Editing a nanobody against a bacterial PilT domain protein

The target, a bacterial PilT domain protein: MNVKAFIDTNIFVYAAIQAADSLAKRESAVALLNSPTRYVVSTQVLNEFAAVLLKKKFSDKLIRTRVESIANECSIAVVDMKTIRLGWDLRQRYNLSLWDSLIAASALIAKCTILYTEDMQNGLLIDNSLHVVNPF

The starting nanobody, numbered sequentially along its chain: QVKLEESGGGLVQAGGSLRLSCAASGRTFSNNNFGWFRQTPGKERELVAAIILIIGIIHYADSVKGRFTISRDNAKSTVYLQMNSLKPEDTAVYYCAARDSKSRSQYWGPGTQVTVSS

The two are predicted to dock like this:
């Protein structure tokens, strides 16, 4: 039985960027991504990843290549109004940032049982079904 | 399924070079995280180099970065590890691994010994 897991933006960022002050996090991100698991990401994760690389001055060609790779290898959850409404509910119930609440909502709607992220409390259990895991 | 077979190992002096090959055979797989791992007695296998398809990068362990290069030839269904500036601490059994996201399986070759003498 395969665990259904959602990957948040920062994991891809650490794997893609060779910053000297985040070498250990890069190693952890690569190890997680080098799994045979077919992960879930959302359209928000793809856009956030691209935005971070743009800010880091990566070329459009390289950014598109990275985004296309993620889209080919992952299941894609589309952020729609159902996601947005659930995100607002989760934001209130779990005191999450807007962006984190949308990530959690996307993961719940996709039926993930694990959400890998740096940005929420490690060990948080959302709606008795989604375990937040900080892989760093 | 997928069968992997490494070659190119052997004894080499420190500072020397070796090129490992990993031939993949069997039914077509939709591919392809390929990686090279190594293991010394009493330690767990460690990742040396990998082609990480999910984001389209090549990753190297810090201990080999700048000295080792992973590559592949899709026409020959072969993955290579070019090892330059070898050190005695590179002595290990080197394993080729393939990770097939469709079947969610990881396949290993039998390994090839690399011994670097001082």
């Amino acid at each position: 039985m395969n665990v259904k897991a959602f990957i948040d933006t920062n994991i891809f960022v650490y794997a893609a960027i060779q910053a000297a002050d985040s070498l250990a996090k890069r190693e952890s991100a690569v190890a997680l991504l080098n799994s045979p698991t077919r992960y879930v990401v959302s359209t928000q994760v793809l856009n956030e990843f691209a935005a971070v690389l743009l800010k880091k001055k990566f070329s459009d060609k390289l950014i598109r290549t990275r985004v296309e790779s993620i889209a080919n290898e992952c299941s894609i959850a589309v952020v729609d109004m159902k996601t947005i409404r659930l995100g607002w509910d989760l934001r209130q119930r779990y005191n999450l940032s807007l962006w984190d609440s949308l990530i959690a909502a996307s993961a719940l709607i996709a039926k993930c049982t694990i959400l890998y992220t740096e940005d929420m409390q490690n060990g948080l259990l959302i709606d008795n079904s989604l375990h937040v895991v900080n892989p760093f | 399924q997928v069968k992997l077979e490494e070659s190119g190992g052997g004894l080499v002096q420190a500072g020397g070079s070796l090129r490992l090959s990993c031939a993949a055979s069997g039914r077509t797989f939709s591919n392809n995280n390929f990686g090279w791992f190594r293991q010394t007695p009493g330690k767990e296998r460690e990742l040396v180099a990998a082609i990480i398809l999910i984001i389209g990068i090549i990753h190297y362990a810090d201990s080999v970065k700048g000295r080792f290069t992973i590559s592949r030839d899709n026409a020959k269904s072969t993955v290579y590890l070019q090892m330059n500036s070898l050190k005695p601490e590179d002595t290990a059994v080197y394993y080729c691994a393939a990770r097939d996201s469709k079947s969610r399986s990881q396949y290993w070759g039998p390994g090839t010994q690399v011994t670097v003498s001082s």

All structures here are modeled, so every effect on binding is a prediction, not a measurement.

Problem: How does Q106R, in CDR3, compare with the starting design?

Solution: It ranks lower. Binder Gln106 has no steady target contact, and with arginine the complex cannot be placed reliably, so the contacts do not explain the drop. The starting design remains the incumbent.

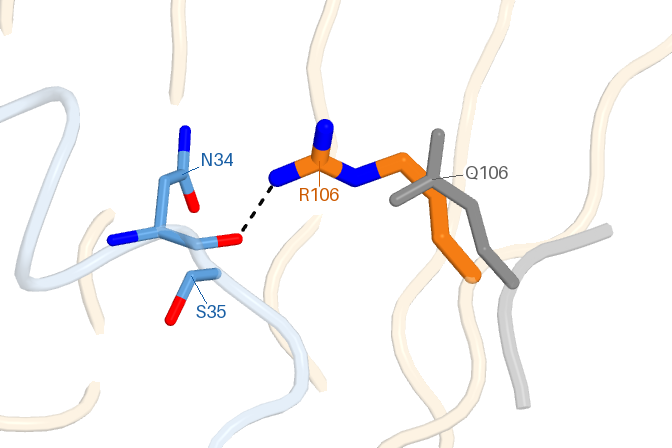
Q106R near target Asn34 and Ser35, with the old side chain gray, the new one orange and target residues blue. Throughout, dashed lines are the polar contacts of just the one model drawn; some don't hold up in repeat predictions, and the text doesn't count them.

Problem: What does G56L do in CDR2?

Solution: Predicted affinity is about unchanged. Binder Gly56 makes a backbone hydrogen bond to target Arg66, whereas leucine lies against target Thr65, Arg66 and Ser69. Binder Arg104 gains a salt bridge to target Glu73, but binder Ile52, Ile57 and Arg99 each lose some packing. Gains and losses seem to cancel, and the incumbent stays.

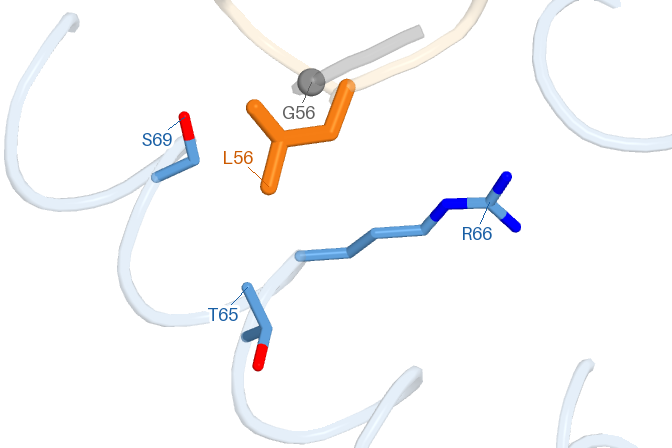
G56L with target Thr65, Arg66 and Ser69.

Problem: How does L53G, also in CDR2, fare?

Solution: The mutant underperforms in silico and is dropped. Binder Leu53 rests against target Glu73, and with glycine no dependable pose emerges. Removing the side chain gives up that contact and may also loosen the loop.

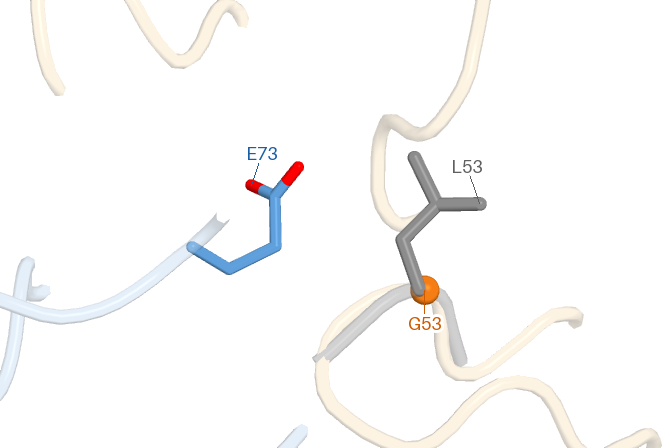
L53G with target Glu73.

Problem: What is the effect of I55V in CDR2?

Solution: The mutant is expected to be a weaker binder, so the incumbent holds. Binder Ile55 sits on a hydrophobic patch formed by target Phe12, Ala16 and Ile70. Valine, one carbon smaller, may fill it less well in this background, although the new pose is too uncertain to tell.

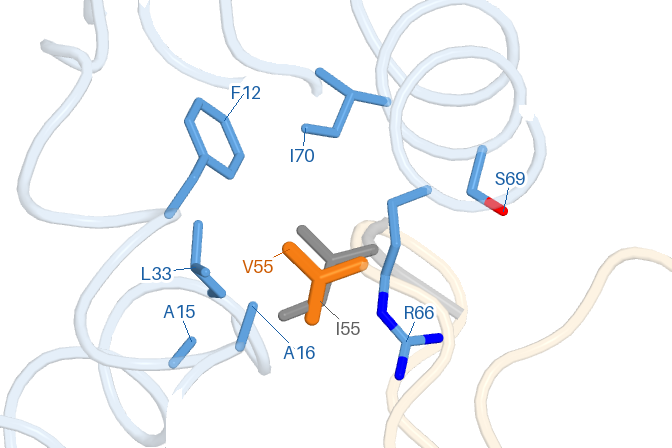
I55V among target residues including Phe12, Ala16 and Ile70.

Problem: Where does I52L, in CDR2, rank?

Solution: It ranks higher and becomes the incumbent. Binder Ile52 touches target Val30, Leu33 and Asn34, while leucine keeps only Asn34. Elsewhere, binder Asn33 gains a hydrogen bond to target Glu73, and binder Ile55 meets target Arg66 but leaves Phe12. Binder Ile54 trades its backbone hydrogen bond with target Ile70 for packing there and loses target Cys74. Since leucine itself touches less, the benefit probably comes from how its different branching reseats the loop.

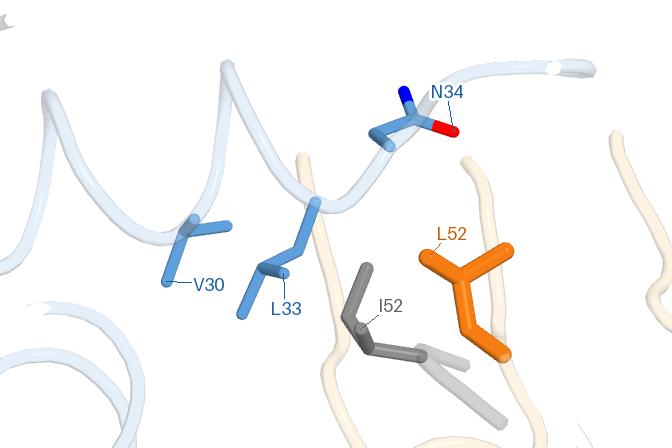
I52L with target Val30, Leu33 and Asn34.

Problem: How does L53H/I55V/S101Q compare with the Leu52 incumbent?

Solution: Predicted affinity is far lower, and the edits are discarded. In the incumbent, binder Leu53 leans on target Glu73, binder Ile55 covers target Ala15, Ala16, Arg66 and Ile70, and binder Ser101 hydrogen-bonds to target Arg38 and Glu73. The mutant disturbs both CDR2 and CDR3 and yields no trustworthy pose, so no single edit can be blamed.

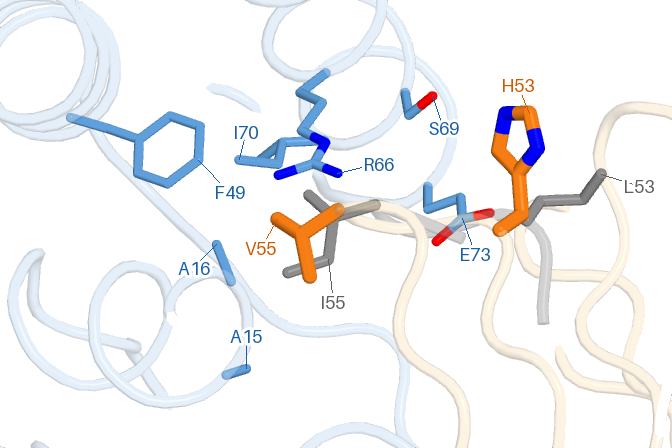
I55V and L53H with target residues including Ala15, Ala16, Ile70 and Glu73.

Problem: What does N33D/R104K, spanning CDR1 and CDR3, do?

Solution: The pair is predicted to destabilize the complex greatly and is not kept. Binder Asn33 hydrogen-bonds to target Glu73, and binder Arg104 forms a salt bridge with that same glutamate while lying beside target Arg38. Aspartate could repel Glu73, and lysine lacks arginine's broad hydrogen-bonding group. Both explanations remain guesses, as the mutant has no reliable pose.

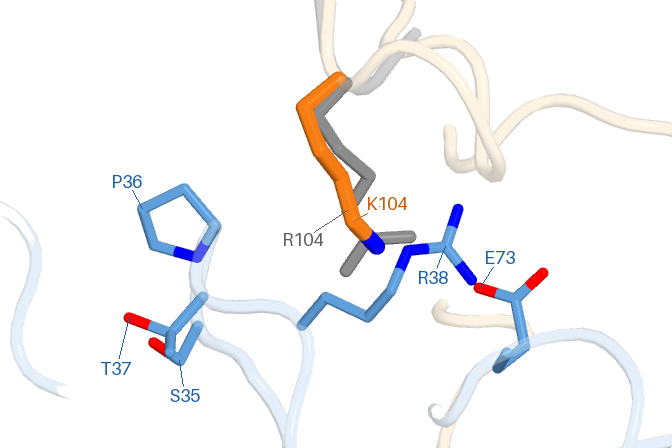
R104K, laid onto the earlier design's pose, with target Pro36, Arg38 and Glu73.

Problem: How does R104A fare?

Solution: It ranks lower, leaving the incumbent in place. Alanine only grazes target Pro36, giving up the salt bridge to target Glu73 and the packing on target Arg38. The pose shifts: binder Leu52 reaches target Val30, but binder Asn33 loses its hydrogen bond to Glu73. Relief from the like charge of Arg38 apparently does not make up for so short a side chain.

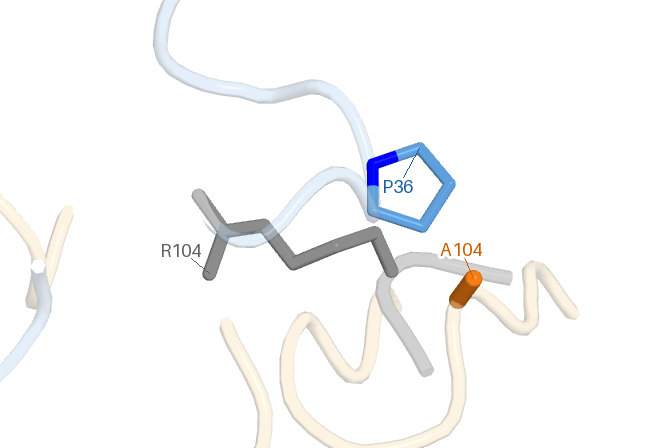
R104A beside target Pro36, with the old binder laid onto the new pose.

Problem: What does G56L do in the Leu52 background?

Solution: The mutant outperforms the incumbent in silico and replaces it. Binder Gly56 has no steady contact here, so leucine adds packing on target Thr65 with no hydrogen bond to give up. Binder Ile55 regains target Phe12, and binder Arg104 moves away from target Arg38 and bonds to the backbone of target Ser35, although binder Asp62 approaches the like-charged target Glu27. This edit was neutral earlier, so its value seems to depend on how the loop is seated.

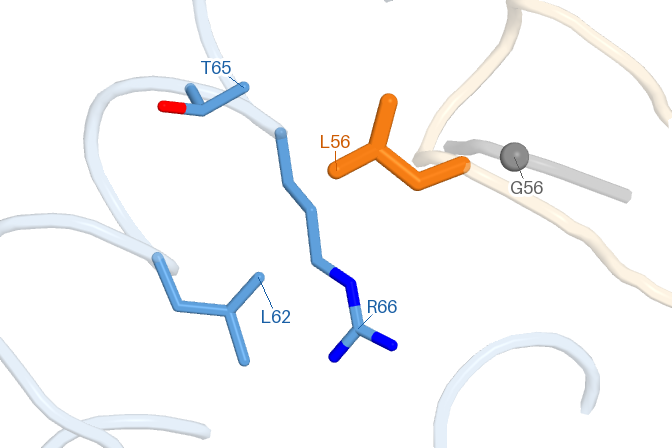
G56L with target Leu62, Thr65 and Arg66.

Problem: How does K102V/R104A/Q106R, all in CDR3, compare with the incumbent?

Solution: It is expected to be a much weaker binder and is set aside. Binder Lys102 only brushes target Arg38 and binder Gln106 has no steady contact, but binder Arg104 bonds to the backbone of target Ser35 and Pro36 and pairs with target Glu73. The mutant's placement is unresolved. R104A and Q106R each ranked lower alone, so both may contribute.

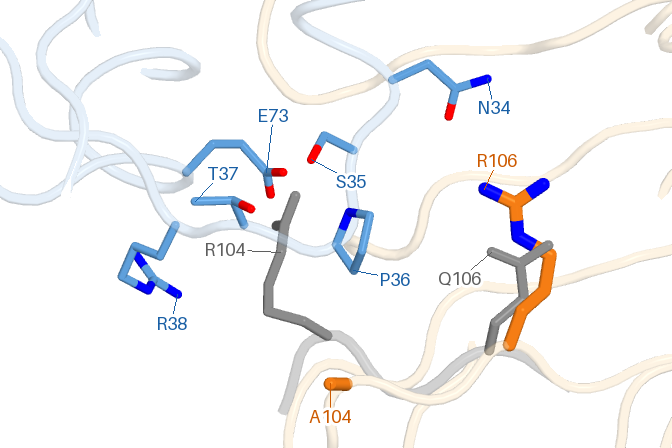
R104A and Q106R, laid onto the earlier design's pose, with target residues including Ser35, Pro36 and Glu73.

Problem: What is the effect of I55V/R99P/R104Q?

Solution: Predicted affinity is higher, and all three edits carry forward. Binder Val55 keeps target Phe12, Ala15 and Ile70 and a backbone hydrogen bond to target Arg66, with a smaller footprint than isoleucine. Binder Pro99 replaces arginine's hydrogen bonds to target Asn34 and Ser35 with packing along the Asn34 to Pro36 loop. Binder Gln104 gives up the salt bridge to target Glu73 and rests on target Arg38, where a neutral side chain avoids repulsion. Binder Leu52 also gains target Val30, and binder Ile57 gains target Ala15. Credit belongs to the combination, especially as I55V alone ranked lower in the starting design.

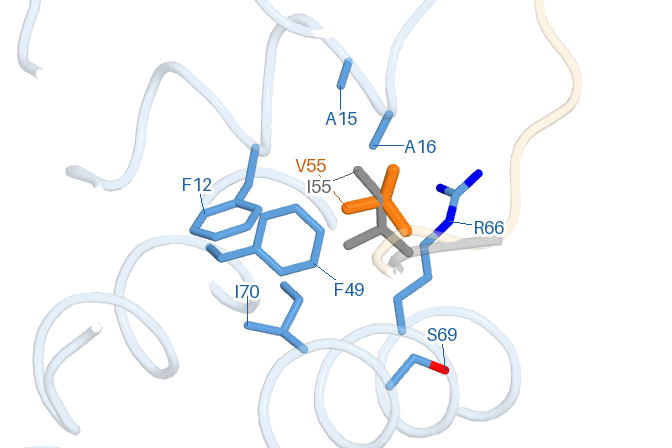
I55V among target residues including Phe12, Ala15, Arg66 and Ile70.

Problem: Where does K102R/Q104Y rank against this incumbent?

Solution: It ranks far lower and is not adopted. Binder Lys102 lightly touches target Arg38 and Asn72, and binder Gln104 lies on Arg38. Bulkier side chains might crowd this spot, but without a credible pose the cause stays open.

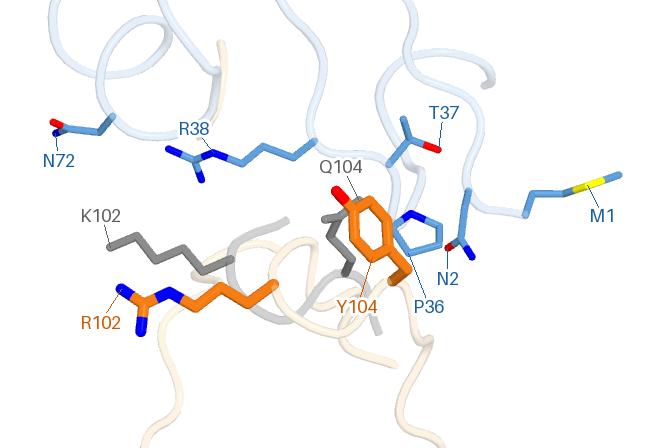
Q104Y and K102R with target residues including Pro36, Arg38 and Asn72.

Problem: How does F34Y/L53Q, in CDR1 and CDR2, fare?

Solution: The pair is predicted to stabilize the complex, making this mutant the incumbent. Binder position 34 has no steady target contact as either phenylalanine or tyrosine, and binder position 53 only skims target Ser69 as either leucine or glutamine. Both edits add polarity, but the contacts do not account for the gain.

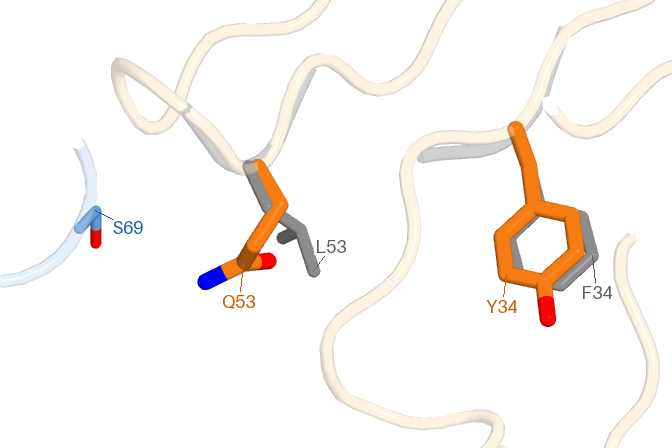
L53Q and F34Y, shown with target Ser69.

Problem: What does I54R/L56F/Q104D do?

Solution: The mutant underperforms badly in silico, and the incumbent stands. Binder Ile54 nestles among target Phe12, Leu33, Ile70 and Glu73, binder Leu56 lies on target Thr65 and Arg66, and binder Gln104 meets target Arg38. Putting a charged arginine into the mostly hydrophobic site of Ile54 is a plausible cause, but the edits arrive together and leave no dependable pose.

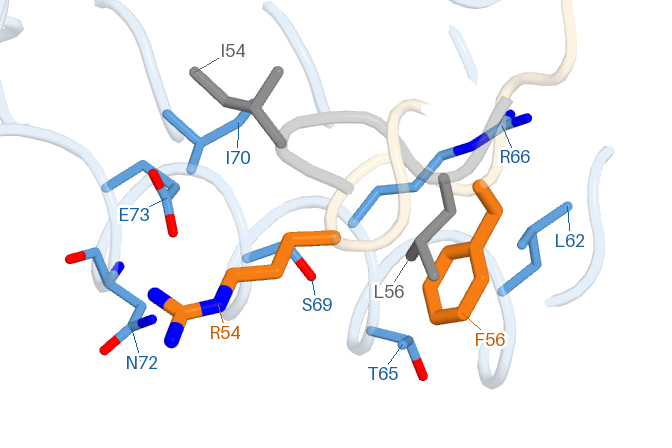
I54R and L56F, laid onto the earlier design's pose, with target residues including Thr65, Arg66, Ile70 and Glu73.

Problem: How does N31T/Q104K/S105G compare with the incumbent?

Solution: Predicted affinity is much lower, so the edits are dropped. Binder Asn31 makes only glancing contact with target Asn72 and Glu73, as does binder Ser105 with target Pro36. Lysine in place of binder Gln104 could bring positive charge back beside target Arg38, and glycine could loosen CDR3. The pose is too uncertain to confirm either idea.

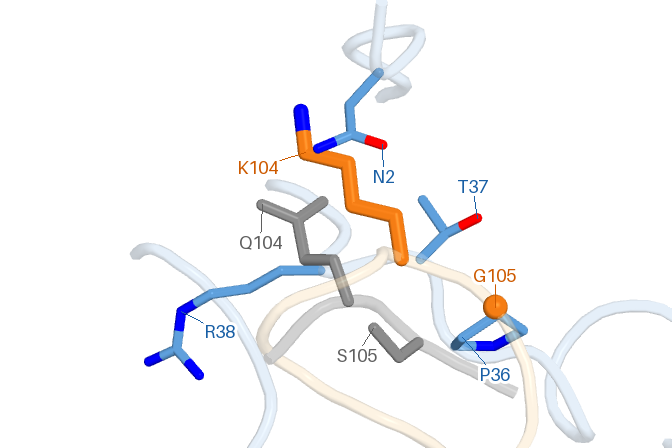
Q104K and S105G, laid onto the earlier design's pose, with target Asn2, Pro36, Thr37 and Arg38.

The best design overall carries F34Y/I52L/L53Q/I55V/G56L/R99P/R104Q. It ranks far higher than the starting design, and its interface is predicted with moderate confidence.

Its sequence: QVKLEESGGGLVQAGGSLRLSCAASGRTFSNNNYGWFRQTPGKERELVAAILQIVLIIHYADSVKGRFTISRDNAKSTVYLQMNSLKPEDTAVYYCAAPDSKSQSQYWGPGTQVTVSS

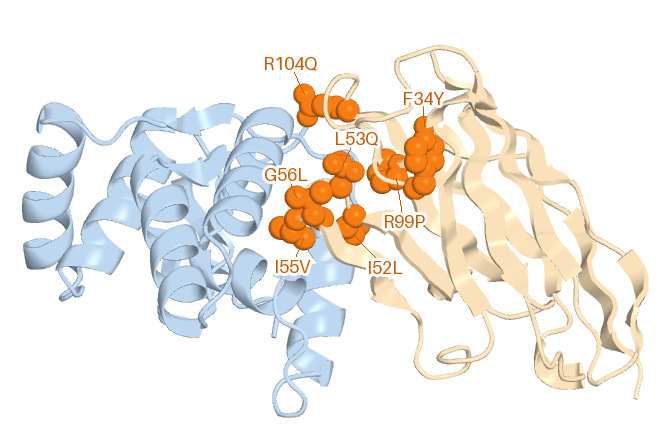
The whole final complex, with the target pale blue, the binder pale orange and the side chains that differ from the start as orange spheres.

Against this target, the predictions favor aliphatic CDR2 side chains spread over the helices. Binder Ile54 and Val55 cover target Phe12 and Ile70, with Leu52 on target Val30 and Asn34, Leu56 on target Thr65 and Arg66, and Ile57 on target Ala15 and Ala16. The backbone of binder Val55 and Ile58 supplies hydrogen bonds to target Arg66 and Arg26, and binder His59 lies on target Glu27 and Val30.

In CDR3, they favor a largely neutral contact surface: binder Pro99 along the target's Asn34 to Pro36 loop, a small polar Ser101 bonding to target Glu73, and Gln104 against target Arg38.

They disfavor glycine at binder position 53, alanine at 104 and arginine at 106, each of which ranks lower alone. Aspartate at 33, arginine at 54, and lysine, tyrosine or aspartate at 104 are also suspect, though they appear only in combinations. Leucine at 56 and valine at 55 are favored only in company with other edits, so each is best judged in the binder that will carry it.